Side-chain substitutions in a nanobody against an isomerase

The target was 5-carboxymethyl-2-hydroxymuconate isomerase from Streptomycetaceae.

Target sequence: MPHTTVEYSGTLAEALDRPAFGKALHEALVTVAGGRADGCKTRFVRHDDLYIADGSPDRAMVHVEIALLSGRTPEVKRALTEAVLAALRENTAPTPRLEVQFSVDLRDLDRESYARHEEPRTAS

Starting nanobody, numbered sequentially along the chain: QVQLVESGGGLVQAGGSLRLSCAASGRGFSDYSFGWFRQAPGKERDIVAAIFASTNVAYYADSVKGRFTISRDNAKNTVYLQMNSLKPEDTAVYYCNATRIDDETGLQYDSWGQGTQVTVSS

In silico complex, binder last:
């Protein structure tokens, strides 16, 4: 049930392999954090109107925010953010004309108030 | 799905080394991501290291970085954890985990080994 938002500079649209990163991200969520693959939901959000640091047009960013149900140890959380950061860098082609800032953040979802429901597919 | 058998645990002096093995049987070894986890007495089971199917990138908990190395040998269907410069706080039961997500169905397959004891004496 992890919810992940990947915000990225539009100048990186060709460099960031979103399907490959999504797969690697979900592998990390499952293997490191014990998430369930069928509950992983990742959304990619393109931004074309950005001001980064000094505002230079040579600056770009990718920021990943992972929301997990609470209860993991700080060690697991750190391992997860480091794994996802490496997967992000692995799935972003070099951009020699851009200075790219990559970041991954993790926040807890409140386990006591989180609600979910799934409508299974019934037609083939 | 795979079945996992850990080996290589034991008693070792502080500063020593051990190599844990996780032998996998079954099909599709290269499609699995693997993790080593450990559980010390009175503690929760925590991640130690992981290696991912799609990237083959390895990850380490801060407490083991520079000392432990995870690796996989696809020819032998085996994952290893090389543990160097062992400390008493590394004493735990070590578990191997394998996970795979089927690209066509989205189904998740998880397997755990039975664990192997590592005891580091001071």

Nothing here was measured: all structures and outcomes came from a structure prediction model.

The first step made Gly35→Ile and Ser54→Arg in the nanobody. Gly35, in CDR1, grazed target Thr31, while Ser54, in CDR2, hydrogen-bonded to target Glu27 through backbone and side chain. Predicted binding was weaker, so the starting design remained the current lead. The variant could not be placed reliably on the target, perhaps because the larger side chains lacked room.

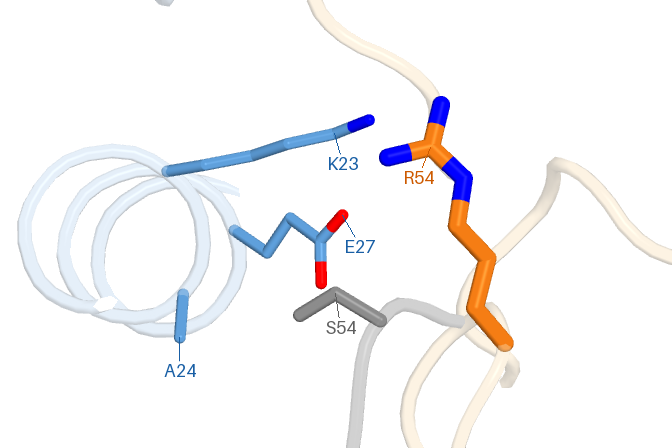
Ser54→Arg overlaid on the earlier pose near target Lys23 and Glu27, with the old side chain gray, the new one orange and target residues blue. Here and below, any dashes link polar atoms that lie close in one sampled model; the text follows the consensus of the predictions, so the two can differ.

Phe52→Leu and Ser54→Leu came next. In CDR2, Phe52 lay against target Glu27, Ala28, Thr31, Val32 and Ala83, all in helices, and Ser54 bonded to the same glutamate. The pair weakened predicted binding and gave no dependable complex. Leucine may have covered this patch less well than a phenyl ring, and it lacks serine's hydroxyl.

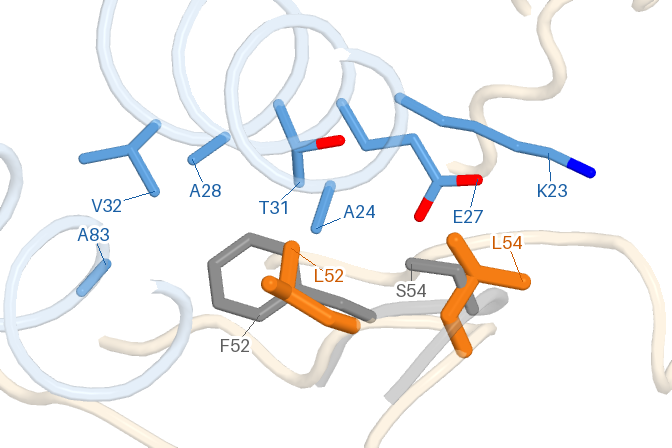
Phe52→Leu and Ser54→Leu with target Glu27, Ala28, Thr31, Val32 and Ala83.

The third step combined Phe52→Trp, on that same patch, with Tyr59→Trp. The CDR2 tyrosine had rested on target Glu82 and Ala83 and hydrogen-bonded to their backbone. Binding was predicted to be weaker. No clear pose emerged, and two bulky indole rings may have been hard to accommodate together.

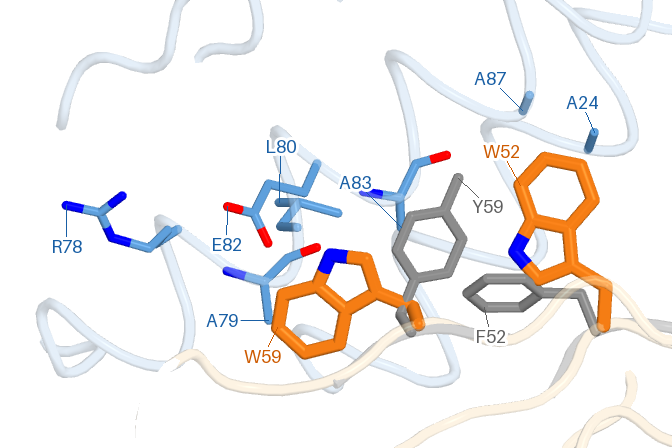
Phe52→Trp and Tyr59→Trp overlaid on the earlier pose near target Ala24, Glu82 and Ala83.

Gly35→Glu and Tyr59→Lys put charges where the binder had brushed target Thr31 and leaned on target Glu82 and Ala83. Predicted binding weakened. The new contacts were uncertain, but the cost of partly burying charged groups offered a plausible reason.

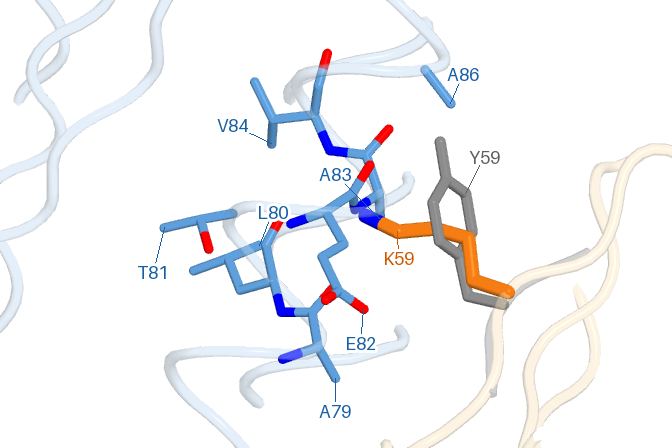
Tyr59→Lys overlaid on the earlier pose near target Ala79, Glu82 and Ala83.

Ala50→Lys and Ala53→Lys replaced CDR2 residues that lightly touched the target, the former at Thr31 and Val32, the latter at Glu27. The result was weaker predicted binding, with no reliable placement. Although lysine can pair with glutamate, these positions may have been too cramped for it.

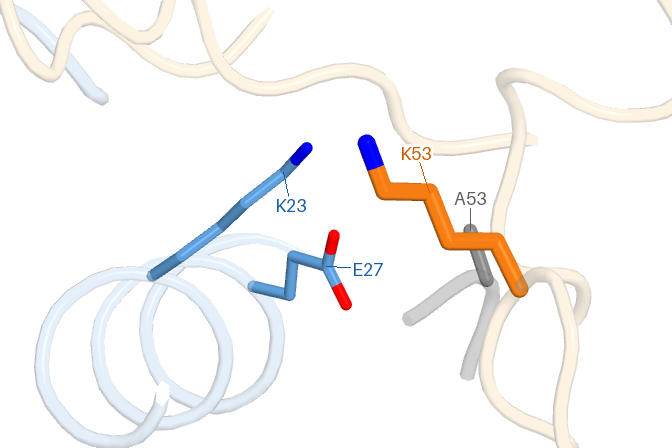
Ala53→Lys overlaid on the earlier pose near target Lys23 and Glu27.

In the sixth step, Ser54→Asp and Tyr59→Trp changed the residues that hydrogen-bonded to target Glu27 and to the backbone of target Glu82 and Ala83. This variant, too, was predicted to bind more weakly. Its pose was unresolved, though repulsion between aspartate and target Glu27 could have contributed.

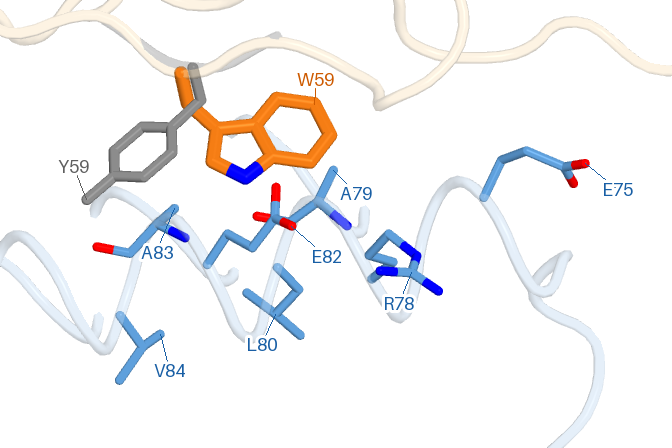
Tyr59→Trp overlaid on the earlier pose near target Ala79, Glu82 and Ala83.

Ala50→His was then paired with Tyr59→Met. The alanine had just reached target Thr31 and Val32, and the tyrosine had covered target Glu82 and Ala83. Predicted binding came out weaker. Without a trustworthy complex, contacts could not show which substitution was responsible.

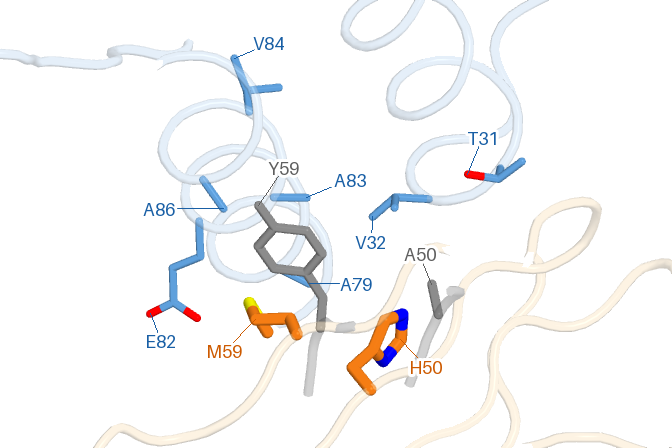
Tyr59→Met and Ala50→His with target Thr31, Val32, Glu82 and Ala83.

Ala50→Tyr and Ser54→Lys enlarged the alanine beside target Thr31 and Val32 and the serine bonded to target Glu27. Weaker predicted binding followed, and the nanobody found no settled position. Crowding against the target helix was again a possible cause.

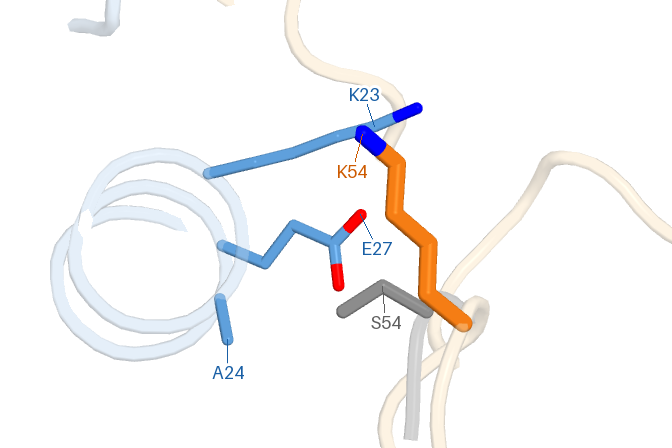
Ser54→Lys overlaid on the earlier pose near target Lys23, Ala24 and Glu27.

The ninth step made Ser33→Thr and Tyr59→Met. Ser33, in CDR1, touched target Thr31, while Tyr59 engaged target Glu82 and Ala83. Predicted binding was far stronger, and this variant became the current lead. Binder Thr33 kept the serine's contact, and Met59 settled against target Val32, Ala79 and Ala83, a nonpolar patch that probably suited its flexible, hydrophobic side chain. Binder Ile47 gained contact with target Thr31, and binder Val57 with target Glu90, while target Thr31 lost its packing with binder Phe52 and its hydrogen bond to binder Thr99. Neither substitution was tested alone, but methionine's earlier showing alongside Ala50→His indicated that the accompanying change mattered.

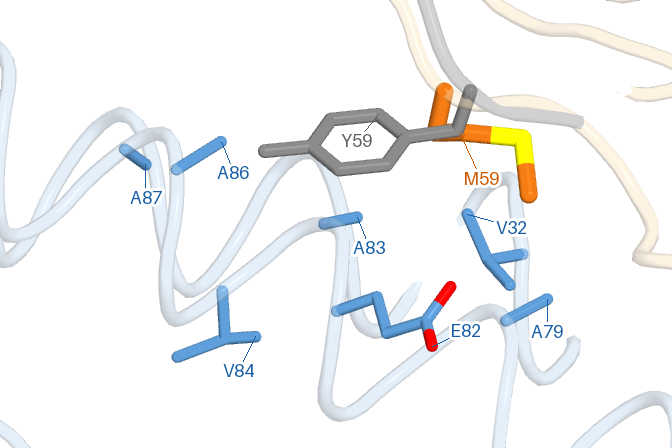
Tyr59→Met with target Val32, Ala79, Glu82 and Ala83.

Asn56→Gly in CDR2 and Arg100→Lys in CDR3 altered residues with no persistent target contact. Predicted binding strengthened, and both were carried forward. Neither new residue engaged the target steadily, but the backbones of framework Asp62 and Ser63 gained hydrogen bonds to target Glu75. Binder Ile47 lost contact with target Thr31 and Val32, as did binder Val57 with target Ala86. The local contacts did not explain the gain, which may have reflected a shift in how the nanobody sat.

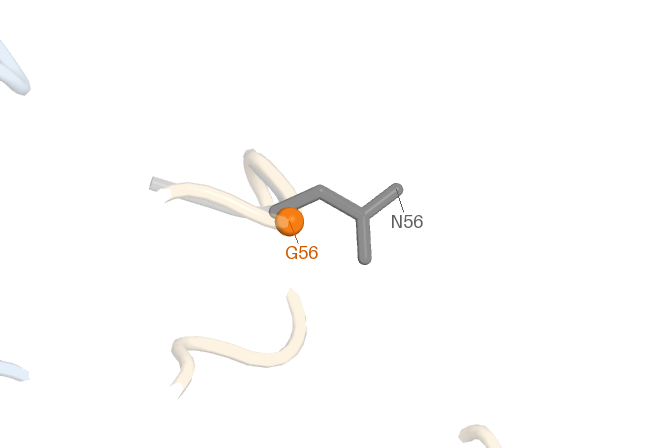
Asn56→Gly, with no target residue near enough to be drawn.

Phe52→Tyr and Gly106→Ser followed. In the current lead, Phe52 met target Glu27, Ala28, Val32 and Ala83, and Gly106 in CDR3 skimmed target Ala37. Predicted binding was much weaker, with no credible pose. Burying a hydroxyl in the largely nonpolar patch may have been costly, although the serine could also have disturbed its loop.

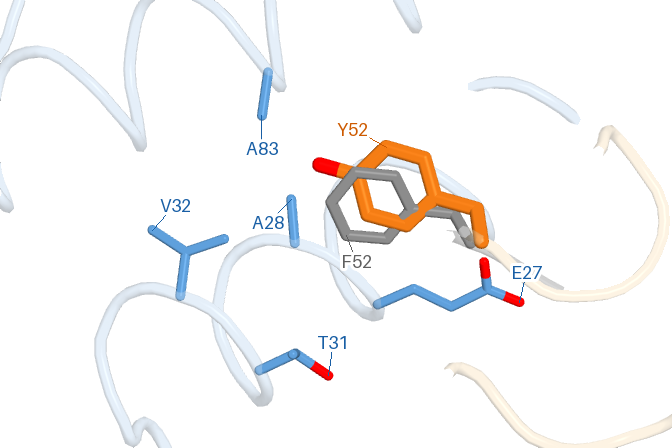
Phe52→Tyr overlaid on the earlier pose near target Glu27, Ala28, Val32 and Ala83.

The twelfth step introduced Val57→Leu and Ala58→Pro in CDR2. The valine touched target Glu90, whereas the alanine had no lasting target partner. The pair gave stronger predicted binding and joined the current lead. Binder Leu57 reached target Ala86 as well as Glu90, while binder Pro58 made no steady contact. Leucine's extra length may have improved packing, or proline may have stiffened the backbone.

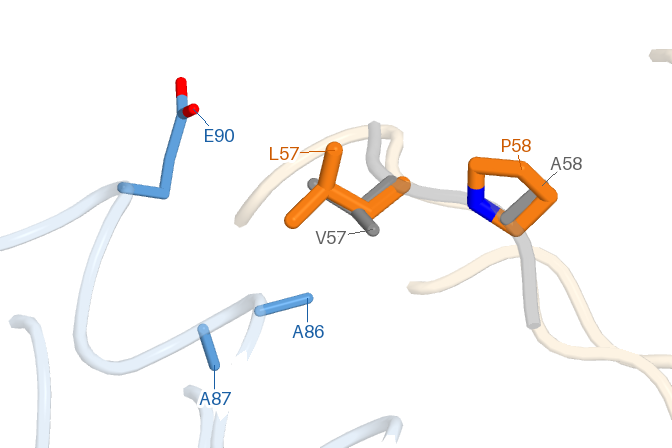
Val57→Leu and Ala58→Pro with target Ala86, Ala87 and Glu90.

Phe52→Trp was next combined with Asp103→Tyr. The phenylalanine occupied the patch around target Ala28 and Val32, and the CDR3 aspartate formed a salt bridge with target Lys23. Binding was predicted to be far weaker. Binder Trp52 kept the old contacts and added target Thr31, while binder Tyr103 lay against target Lys23 and bonded to its backbone. Binder Ser54 shifted its packing from target Lys23 to Ala24, binder Ala53 lost its backbone bond to target Glu27, and binder Leu57 left target Ala86. The new contacts apparently did not repay these losses and that of the salt bridge.

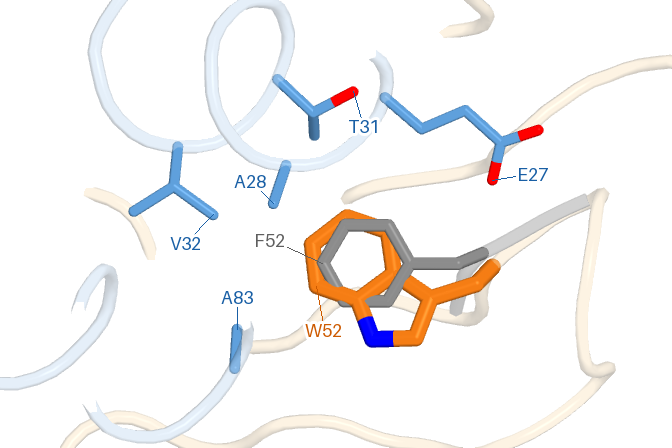
Phe52→Trp with target Glu27, Ala28, Thr31, Val32 and Ala83.

Ser54→Gly and Asp103→Ser shortened two residues that met target Lys23, the serine by packing and the aspartate by charge. The serine also bonded to target Glu27. Predicted binding became weaker. Binder Gly54 retained only the backbone bond, Ser103 had no stable contact, and Ala53 lost its bond to target Glu27. The thinner polar network probably accounted for the decline.

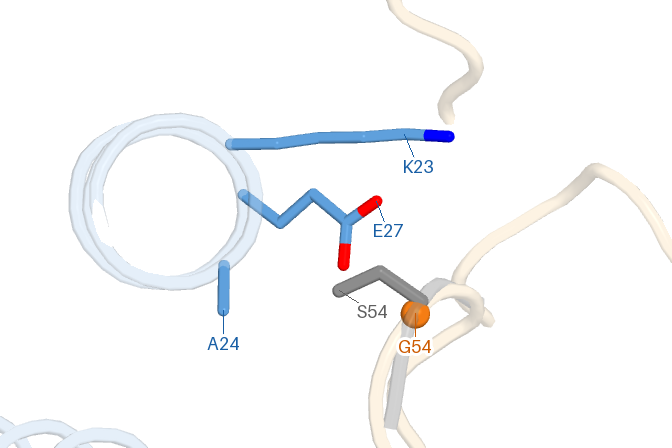
Ser54→Gly with target Lys23, Ala24 and Glu27.

Thr33→Glu and Leu57→Tyr replaced the threonine against target Thr31 and the leucine across target Ala86 and Glu90. They greatly weakened predicted binding and left the pose undetermined. Either side chain may have been too large, and glutamate also brought charge to a packing site.

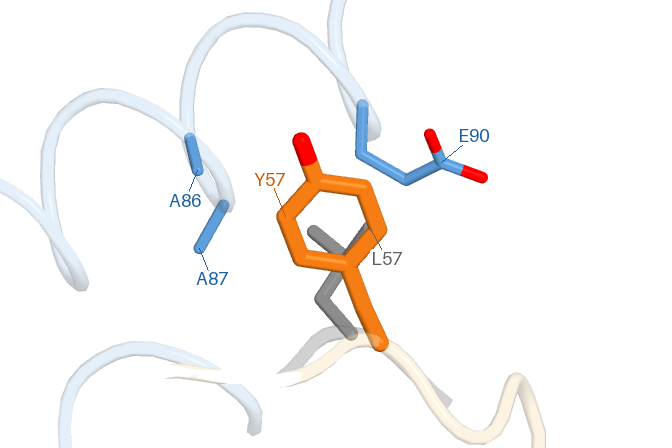
Leu57→Tyr overlaid on the earlier pose near target Ala86, Ala87 and Glu90.

Another step made Leu57→Asp, beside target Ala86 and Glu90, and Asp110→Thr, where CDR3 formed a salt bridge with target Arg36. Much weaker predicted binding resulted, without a convincing complex. Aspartate probably repelled target Glu90, while neutral threonine could not preserve the salt bridge.

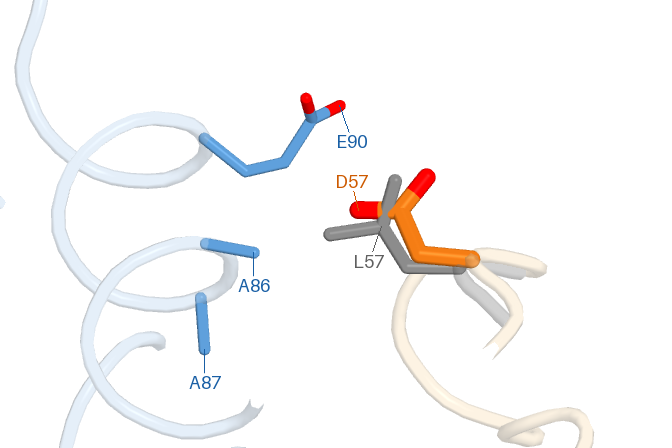
Leu57→Asp overlaid on the earlier pose near target Ala86, Ala87 and Glu90.

Phe52→Ile and Thr99→Asp changed the ring on the patch around target Ala28 and Val32 and the CDR3 threonine against target Val30. Predicted binding was far weaker, and no firm placement was found. Isoleucine may have fitted poorly in place of a flat ring, and a carboxylate was an unlikely partner for valine.

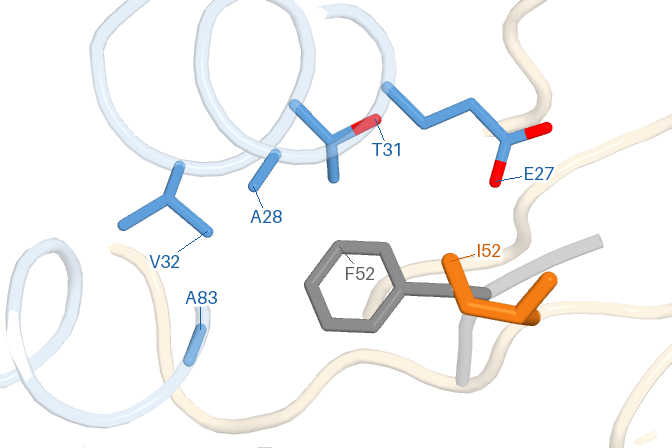
Phe52→Ile overlaid on the earlier pose near target Glu27, Ala28, Val32 and Ala83.

The best design was the lead from the twelfth step, carrying Ser33→Thr, Asn56→Gly, Val57→Leu, Ala58→Pro, Tyr59→Met and Arg100→Lys. Its predicted binding was far stronger than that of the starting nanobody, and its interface was modelled with confidence.

Final sequence: QVQLVESGGGLVQAGGSLRLSCAASGRGFSDYTFGWFRQAPGKERDIVAAIFASTGLPMYADSVKGRFTISRDNAKNTVYLQMNSLKPEDTAVYYCNATKIDDETGLQYDSWGQGTQVTVSS

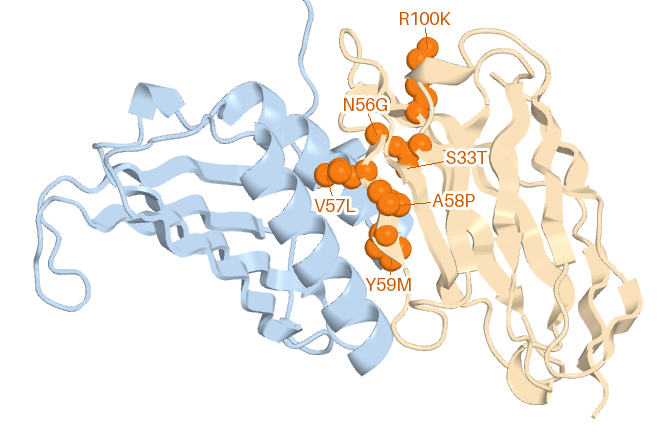
The whole final complex, with the target pale blue, the binder pale orange and side chains that differ from the start as orange spheres.

Against this target, the predictions favored hydrophobic CDR2 side chains fitted to the helices: Phe52 on target Ala28, Val32 and Ala83, Met59 on target Val32, Ala79 and Ala83, and Leu57 on target Ala86 and Glu90. Compact, uncharged threonines at binder positions 33 and 99 met target Thr31 and Val30, and the unchanged binder Ile101 and Gln108 extended the packing to target Ala37. Polar contacts completed the interface, with binder Ala53 and Ser54 bonded to target Glu27, binder Asp62 and Ser63 bonded to target Glu75, and binder Asp62, Lys65, Asp103 and Asp110 paired with target Arg78, Glu82, Lys23 and Arg36, respectively.

The predictions disfavored binders that replaced Phe52 or Ser54, enlarged Gly35, Ala50 or Ala53, put charges at packing positions 33, 57, 59 or 99, or gave up the CDR3 salt bridges. Because every step changed two residues, these preferences were inferred from pairs and not established for single substitutions.